The target is a bacterial protein annotated as an LLM class flavin-dependent oxidoreductase, a member of a family of enzymes that use a flavin cofactor in redox chemistry. The chain shown may be only one domain of it. The binder is a minibinder of 69 residues.

Target sequence: MLGRCPRRDSLVAETPEQAYAEPEASTMRQRRLVREALGRAGDQEACERLRRLAEVSYDEVLQRVAYGTPEAVVERLREYQEAFGLTGVSLDINPGGQIPYERVVNSIRLLVEQVVPKFK

Starting binder sequence: DQFNLVIYFKKDGNEYYVEASKRGGIYEVIDYKLIDGIEYEKRYIFKDFESAYELYKILLEIVLILINQ

The predicted pose of the binder on its target:
């Protein structure tokens, strides 16, 4: 039986600047669409939950996701491991679906070469 | 000392998972796909990290090929 691991967005890059910038547009795409819908709808009760989602800043998102250099991602995964005990984590490797393919390939290679072996 | 690490991707209603887990000296790799409503799942069991890791890398390369189509 497949256990359900918590899902977290992830992107691994060579520098912190790349790791935070590359996924930003894709990560925030859904939140931008919600923001636009709220502007059109006008119904406060129907939009209250969606409005709360639209108000989350990228800086706040970065505190919860696994974006970073390989070393930073290892540390974040160890934090998840402590919080989840022995259940693990599921990493979404193209959050929002719009990160360029070459950057997703680079991220997965860094993940498997420099992150996964630390959990041997 | 157990930890599961799943690499997950979803595109156009299809889902792709490659899971690596460690439990009691056994390494398990799971290759799961849901493509056009059809599930595929295969599990591989190894007693050494290196064999499991090599398969994990291969399965992820296959996912990369599939999502690039």
């Amino acid at each position: 039986m497949l256990g359900r691991c918590p899902r977290r967005d992830s992107l691994v890059a060579e520098t912190p600047e790349q790791a935070y910038a590359e996924p930003e547009a894709s990560t925030m795409r859904q939140r931008r669409l919600v923001r636009e819908a709220l502007g059109r709808a006008g119904d406060q009760e129907a939009c209250e939950r969606l409005r709360r989602l639209a108000e989350v800043s990228y800086d706040e998102v970065l505190q919860r996701v696994a974006y970073g250099t390989p070393e930073a991602v290892v540390e974040r995964l160890r934090e998840y491991q402590e919080a989840f005990g022995l259940t693990g984590v599921s990493l979404d490797i193209n959050p929002g679906g719009q990160i360029p393919y070459e950057r997703v390939v680079n991220s997965i290679r860094l993940l498997v070469e420099q992150v996964v072996p630390k959990f041997k | 000392d157990q930890f599961n690490l799943v690499i997950y991707f979803k595109k156009d209603g299809n889902e792709y998972y490659v899971e690596a887990s460690k439990r009691g000296g056994i390494y398990e790799v799971i290759d799961y796909k849901l493509i056009d409503g059809i599930e595929y799942e295969k599990r591989y069991i190894f007693k050494d990290f290196e064999s499991a890791y090599e398969l994990y890398k291969i399965l992820l390369e296959i996912v990369l090929i599939l999502i690039n189509q």

The site centers on a target strand running from Gly88 to Asp92, with the loop residues Leu86 and Thr87 before it and Ile93 and Asn94 after it. Around it lie helix residues, among them Leu77, Gln81, Ile108, Val112 and Val116, and the chain's end at Phe119 and Lys120. In the starting design, the binder's strand 1 (residues 4 to 9) pairs with the target strand, and its helix 1 lies over the target's helical surface.

The structures here are modelled, and so is every verdict on binding, which rests on how a structure prediction model scored the interface. Whether any of these designs binds in reality is unknown. Each mutant is compared with the template, meaning the best design so far.

The first mutant carries one change, Y8F, in the middle of strand 1. It is a predicted loss. In the template, Tyr8 rests against the target's Arg7 and Asp92, while its backbone pairs with Leu91 and Ile93. The model gives no placement of Phe8 that it trusts. Phenylalanine lacks only tyrosine's hydroxyl, so lost polarity beside two charged residues may be part of the reason. The template stays.

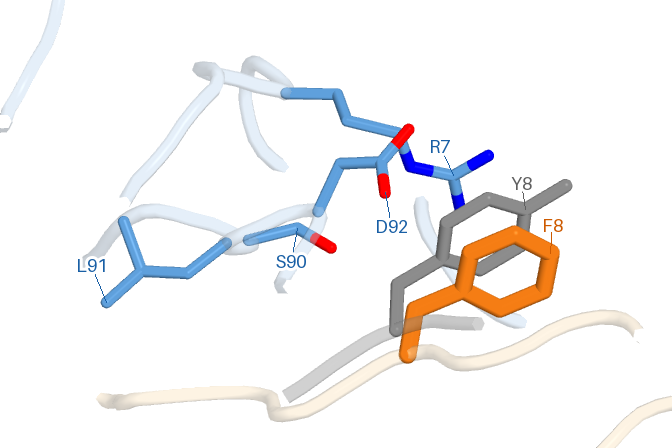
Y8F in close-up, with the old side chain gray, the new one orange, and the target's Arg7, Ser90, Leu91 and Asp92 in blue. In every panel, a dashed line is a polar contact in that particular model; a bond that most other predictions lack is treated as absent in the text.

The next mutant combines I7L, Y8F and K22E, and the result is a large predicted loss. Ile7 touches the target's Leu91, Ile93 and Leu111, and Lys22, on strand 2, hydrogen bonds through its side chain to the backbone of Lys120. None of the three new residues is placed reliably. Y8F alone cost less, so the other changes seem to add harm, but they are not separated. A glutamate near Lys120 might look favorable on charge, so charge alone does not explain the result. The template is unchanged.

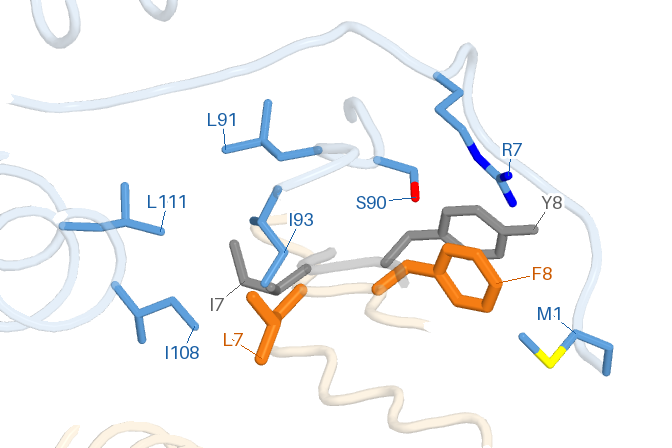
Close-up of Y8F and I7L, with target residues including Arg7, Leu91, Ile93 and Leu111.

Another mutant pairs N4H on strand 1 with Y53L on helix 1. Together they bring a large predicted gain and become the new template. Asn4 pairs with the target's Val89 through its backbone, and His4 pairs with both Thr87 and Val89. Tyr53 hydrogen bonds through its side chain to the backbone of Val112 and covers Val112, Val116 and Pro117, whereas Leu53 keeps only Val116. The binder's Glu61 also loses its salt bridge with Arg109. Apart from the extra strand pairing, the contacts do not account for so large a gain, and neither change can be credited alone.

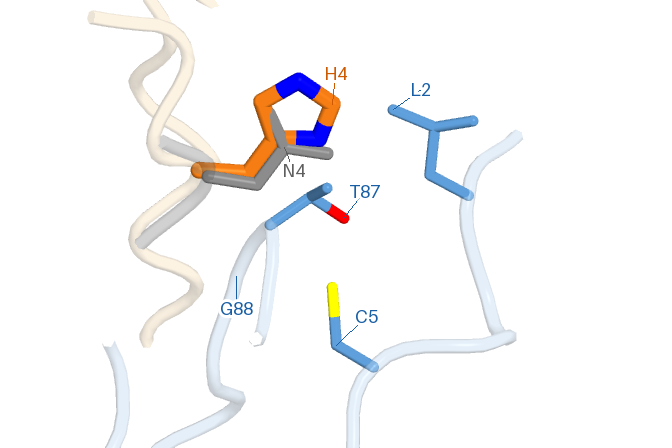
Close-up of N4H, with the target's Leu2, Cys5, Thr87 and Gly88.

A20F is the single change in the mutant that follows, on strand 2. A predicted gain results, and Phe20 is carried forward. Ala20 has no steady contact with the target, while Phe20 reaches Val116. A likely reason is that a large, greasy ring covers a greasy side chain that alanine is too small to reach. Elsewhere, Lys22 now contacts Lys120, Phe9 trades Asn94 for Ile108, and Tyr8 loses its pairing with Ile93.

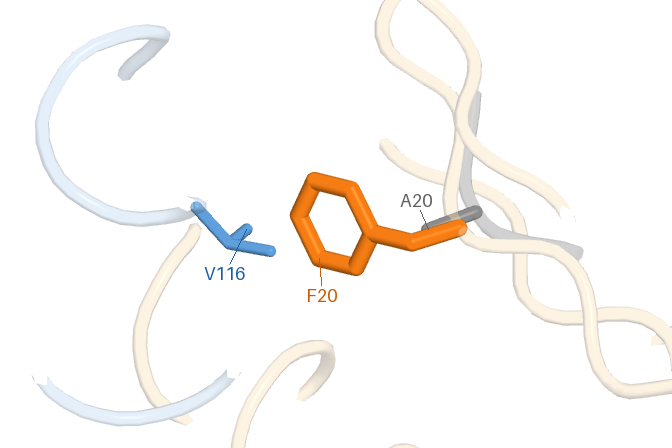
Close-up of A20F, with the target's Val116.

With V6F, Y8E and F49K made together, the mutant shows a large predicted loss. Val6 pairs with the target's Val89 and Leu91 and touches Ser90. Tyr8 sits by Arg7, and Phe49, on helix 1, covers Val116, Pro117 and Lys120. No new contacts can be read with confidence. F49K puts a second positive charge near Lys120, and that repulsion may contribute, though the three effects cannot be divided. The template holds.

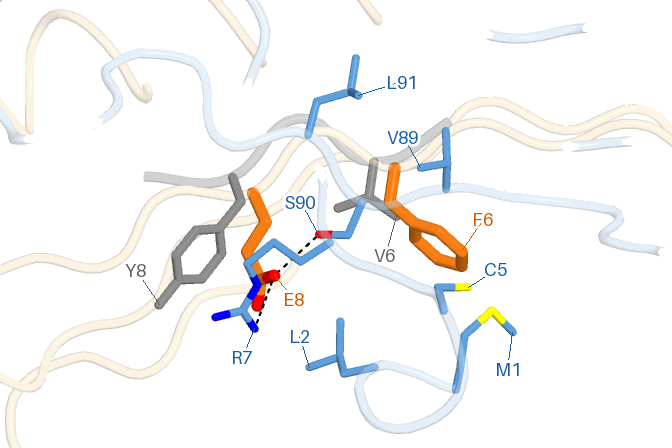
Close-up of V6F and Y8E, with target residues including Arg7, Val89, Ser90 and Leu91.

L53Y, tested alone, restores the starting residue on helix 1. This is a large predicted loss, even though Tyr53 recovers its hydrogen bond to the backbone of Val112 and its contact with Pro117. Glu61 regains its salt bridge with Arg109, too. Against that, His4 loses Thr87, Phe9 loses Ile108 and Leu64 loses Tyr101. The contacts do not explain the size of the drop. Leu53 remains in the template.

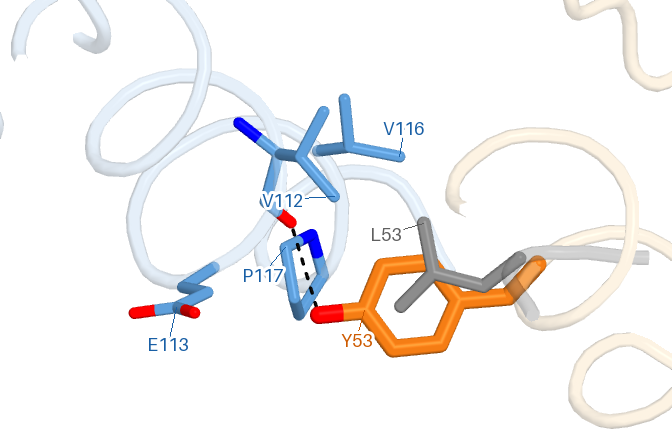
Close-up of L53Y, with the target's Val112, Glu113, Val116 and Pro117.

K22R, on strand 2, is the only change in this mutant, and it brings no clear predicted change. Lys22 hydrogen bonds to the backbone of Lys120 and lies against that residue. Arg22 does the same and also reaches the backbone of Phe119. Keeping the positive charge probably makes this a mild swap. The template keeps Lys22.

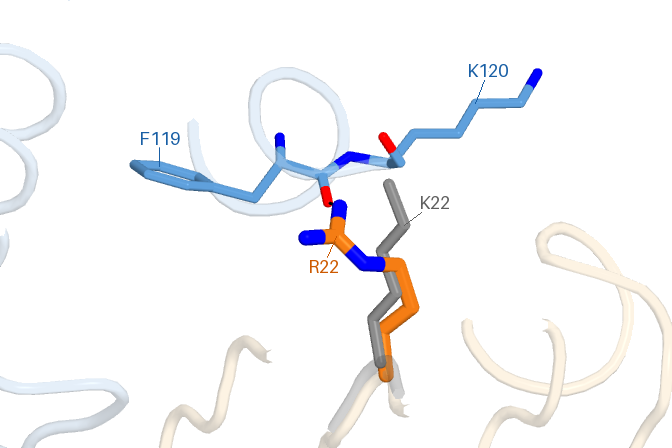
Close-up of K22R, with the target's Phe119 and Lys120.

Next come H4N, Y8F and L53Y in one mutant, for a large predicted loss. The binder settles into a different pose. Residue 4 had paired with the target's Thr87 and Val89 and now pairs with Ile93, while residue 8 moves from Leu91 to Val89. Tyr53 meets Ile108, Arg109, Val112 and Glu113 instead of Val112 and Val116. L53Y alone was already this costly in the same template, so the result says little about the other two. Nothing is carried forward.

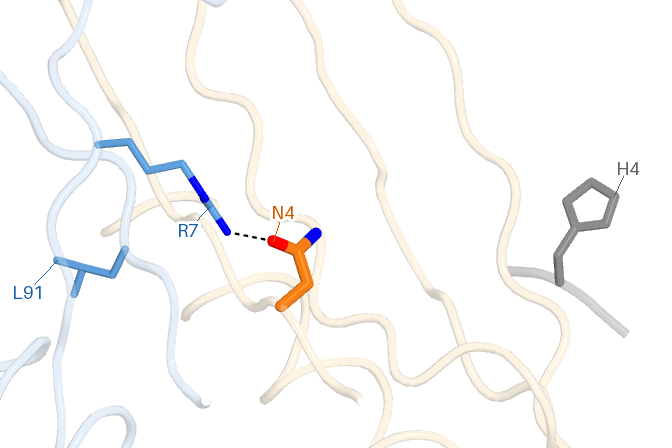
Close-up of H4N, with the old binder laid onto the new pose and the target's Arg7 and Leu91 shown.

F20I, K22Q and F49I make up another mutant, which is also a large predicted loss. In the template, Phe20 touches the target's Val116, Lys22 holds the backbone of Lys120, and Phe49 covers Val116, Pro117 and Lys120. The model offers no reliable placement for the replacements. Two aromatic rings and one positive charge disappear at once, so lost coverage at this end of the site is a fair guess, but no single change can be blamed. The template stands.

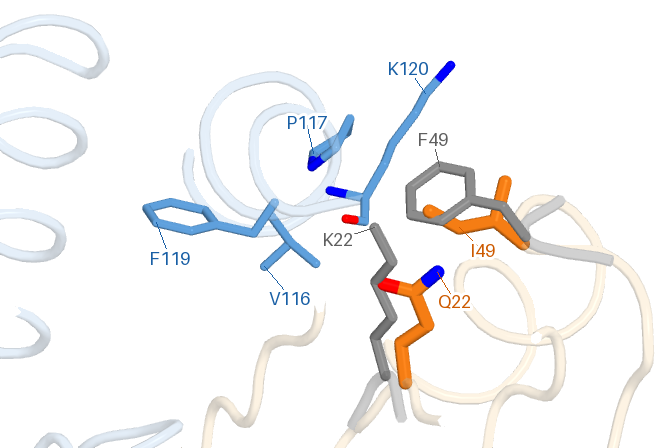
Close-up of F49I and K22Q, with the target's Val116, Pro117, Phe119 and Lys120.

Q2F, H4N and L53Y are then combined, the last two restoring starting residues. The mutant is a predicted gain and becomes the template. Gln2, in the loop before strand 1, touches Thr87. Phe2 instead hydrogen bonds through its backbone to Gln81 and lies against Lys120. Asn4 keeps its pairing with Thr87 and Val89, and Tyr53 regains Val112 and Pro117. The neighboring Phe3 also gains Leu77, Leu86 and Thr87. L53Y was harmful alone, so its effect depends on its company, and the gain belongs to the combination.

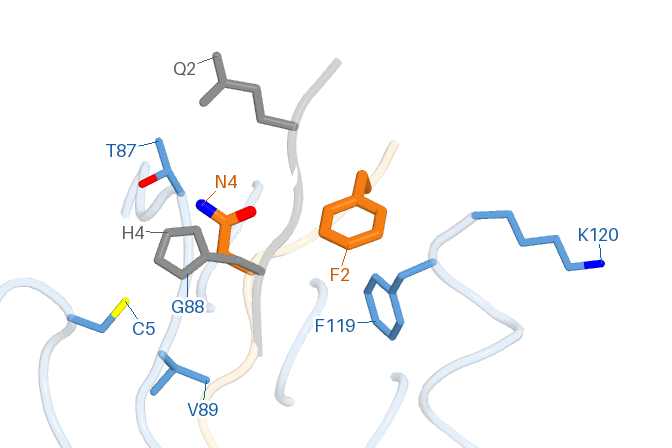
Close-up of H4N and Q2F, with target residues including Thr87, Val89, Phe119 and Lys120.

K11Y, E19Y and Y56K form the next mutant, a large predicted loss. Residue 11 has no steady contact before or after. Glu19 only grazes Met1, while Tyr19 reaches Leu2 and hydrogen bonds through its side chain to the backbone of Gly3. On helix 1, Tyr56 skims Val116, and Lys56 lies against Val112 and Val116. A charged group beside two valines is a poor match and may contribute. Phe2 also loses Gln81, and Phe3 loses Leu86 and Thr87. The template is kept.

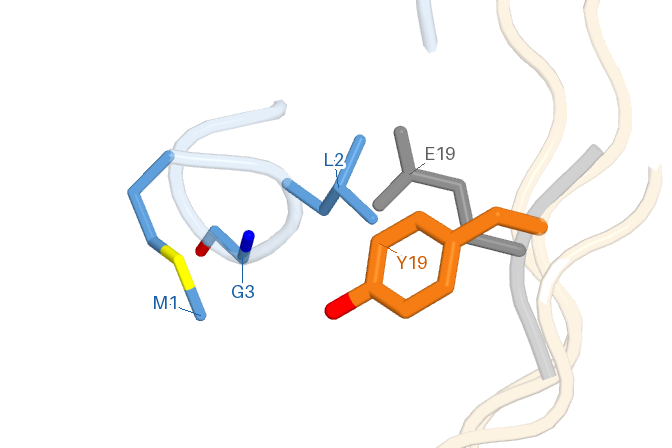
Close-up of E19Y, with the target's Met1, Leu2 and Gly3.

In a mutant with F2W, F9M and K11M, the outcome is a predicted loss. Trp2 gives up Gln81 and Lys120 for Leu86. Met9 keeps the same neighbors as Phe9, Ile93 and Asn94, and residue 11 still touches nothing steadily. Phe3 loses Leu86 and Thr87, and Asn4 loses its pairing with Thr87. Most of the disturbance lies near residue 2, where tryptophan's greater bulk may fit less well, but the changes were not tested apart. Phe2 stays.

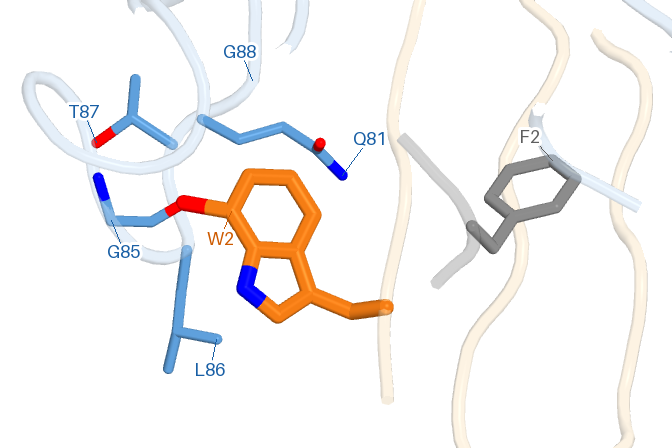
Close-up of F2W, with the old binder laid onto the new pose and target residues including Gln81, Leu86 and Thr87.

R23K is a lone change on strand 2, and a large predicted loss. Neither Arg23 nor Lys23 has a steady contact with the target, and the positive charge is preserved. Farther off, Phe2 loses Lys120, and Phe3 loses Leu77 and Leu86. Why so mild a swap should do this is not clear from the contacts. Arg23 remains.

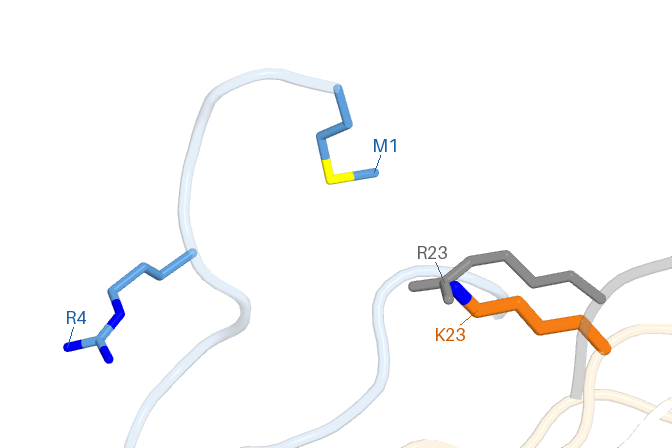
Close-up of R23K, with the target's Met1 and Arg4.

F9A, at the end of strand 1, leaves predicted binding about where it was. Phe9 touches Ile93 and Asn94, and Ala9 keeps only Ile93. The ring's contact with Asn94 therefore seems to add little. The template retains Phe9.

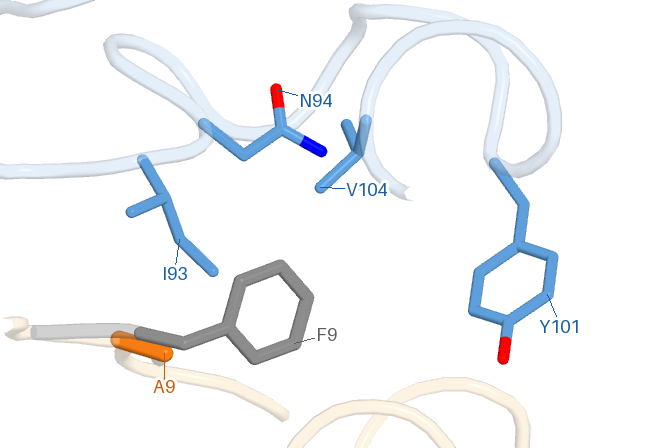
Close-up of F9A, with the target's Ile93, Asn94, Tyr101 and Val104.

F3I and I7V come together in the following mutant, with a large predicted loss. Phe3 lies among Leu77, Tyr80, Gln81, Leu86, Thr87, Gly88, Val89 and Phe119, of which Ile3 keeps only Phe119. Val7 holds Ile93 but loses Leu111. Phe2 shifts from Lys120 to Thr87, and Asn4 loses Thr87 altogether. Smaller side chains cover less of the target, though the share owed to each change is unknown. The template is not replaced.

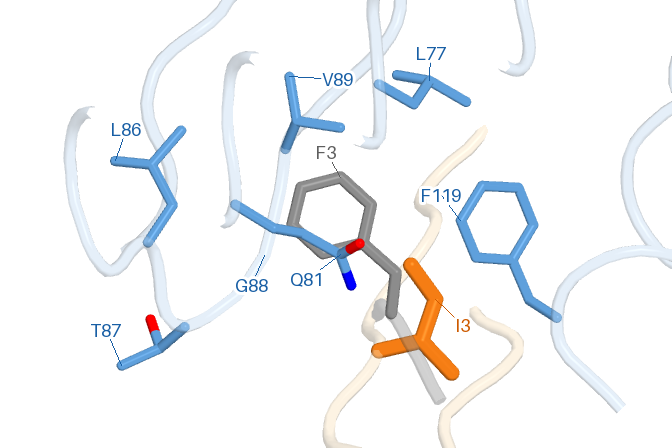
Close-up of F3I, with target residues including Leu77, Gln81, Leu86 and Phe119.

Y8W returns to the middle of strand 1 as a single change, and it is a large predicted loss. Tyr8 touches Arg7 and pairs through its backbone with Leu91 and Ile93. Trp8 has no placement the model trusts. The larger side chain may simply not fit here. Tyr8 is kept.

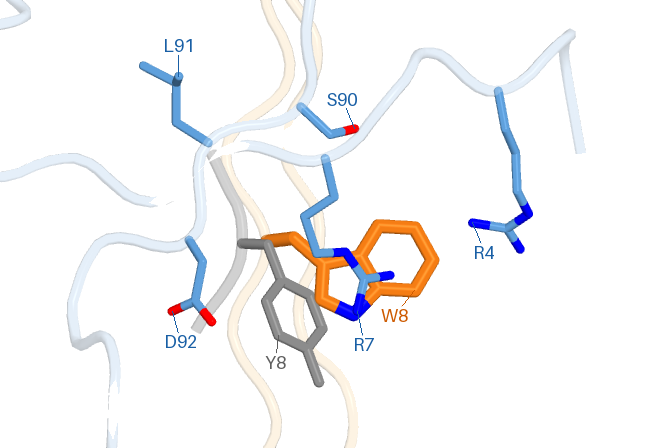
Close-up of Y8W, with target residues including Arg7, Leu91 and Asp92.

F3V, N4Q and Y56I share one mutant, and predicted binding is essentially unchanged. Val3 loses most of the neighbors of Phe3 but pairs with Thr87 through its backbone. Gln4 keeps its pairing with Thr87 and Val89, and Ile56 still only skims Val116. Phe2 moves off Lys120 onto Gln81, Leu86 and Thr87, which may make up for some of what Phe3 gave up. Phe20 loses Val116. The template stays in place.

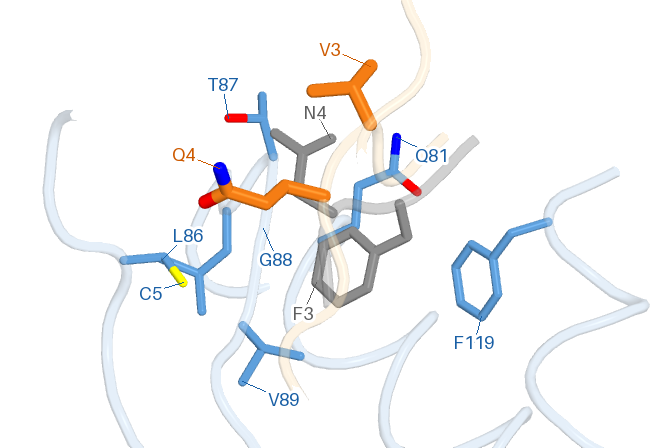
Close-up of F3V and N4Q, with target residues including Gln81, Leu86, Thr87 and Val89.

The best design overall is therefore the mutant that brought in Q2F, H4N and L53Y on top of A20F. It differs from the starting design only by Q2F and A20F, and its predicted gain over that design is large.

Final binder sequence: DFFNLVIYFKKDGNEYYVEFSKRGGIYEVIDYKLIDGIEYEKRYIFKDFESAYELYKILLEIVLILINQ

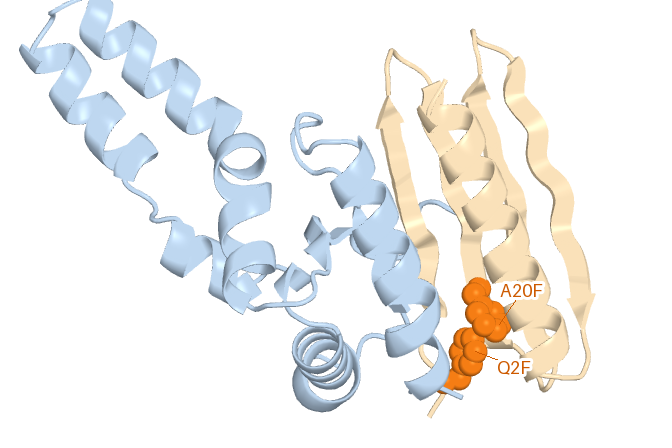
The whole final complex, with the target pale blue, the binder pale orange, and the side chains that differ from the start shown as orange spheres.

What this target wants, as far as the predictions go, is first a strand to pair with its own. Binder residues 4, 6 and 8 do that through their backbones, along Thr87 to Ile93. Position 8 is the strictest: phenylalanine and tryptophan each lose alone, and glutamate appears only in a losing combination, so the predictions favor tyrosine. Position 4 is more forgiving, since asparagine, histidine and glutamine can all keep the pairing.

Around the strand, the predictions favor greasy and aromatic cover. Phenylalanine at 20 is the clearest case, a gain on its own over alanine. Phenylalanine at 2 arrived in a winning combination, and tryptophan there in a losing one. Position 49 lost with both lysine and isoleucine, always in company, so keeping phenylalanine is the cautious choice. Position 3 can be broad and aromatic, but valine was tolerated alongside other changes. Position 9 can shrink to alanine at little predicted cost.

Near Lys120, position 22 accepts lysine or arginine, while glutamate and glutamine came only with losing mixtures. Glu50 and Glu61 form salt bridges with Lys120 and Arg109 in the final model, though neither was varied. Tyrosine or leucine at 53 should be judged only with its neighbors. It is wise to avoid lysine beside the valines at position 56, with the doubt that it was never tested alone, and to leave Arg23 in place even though the contacts do not show why it matters.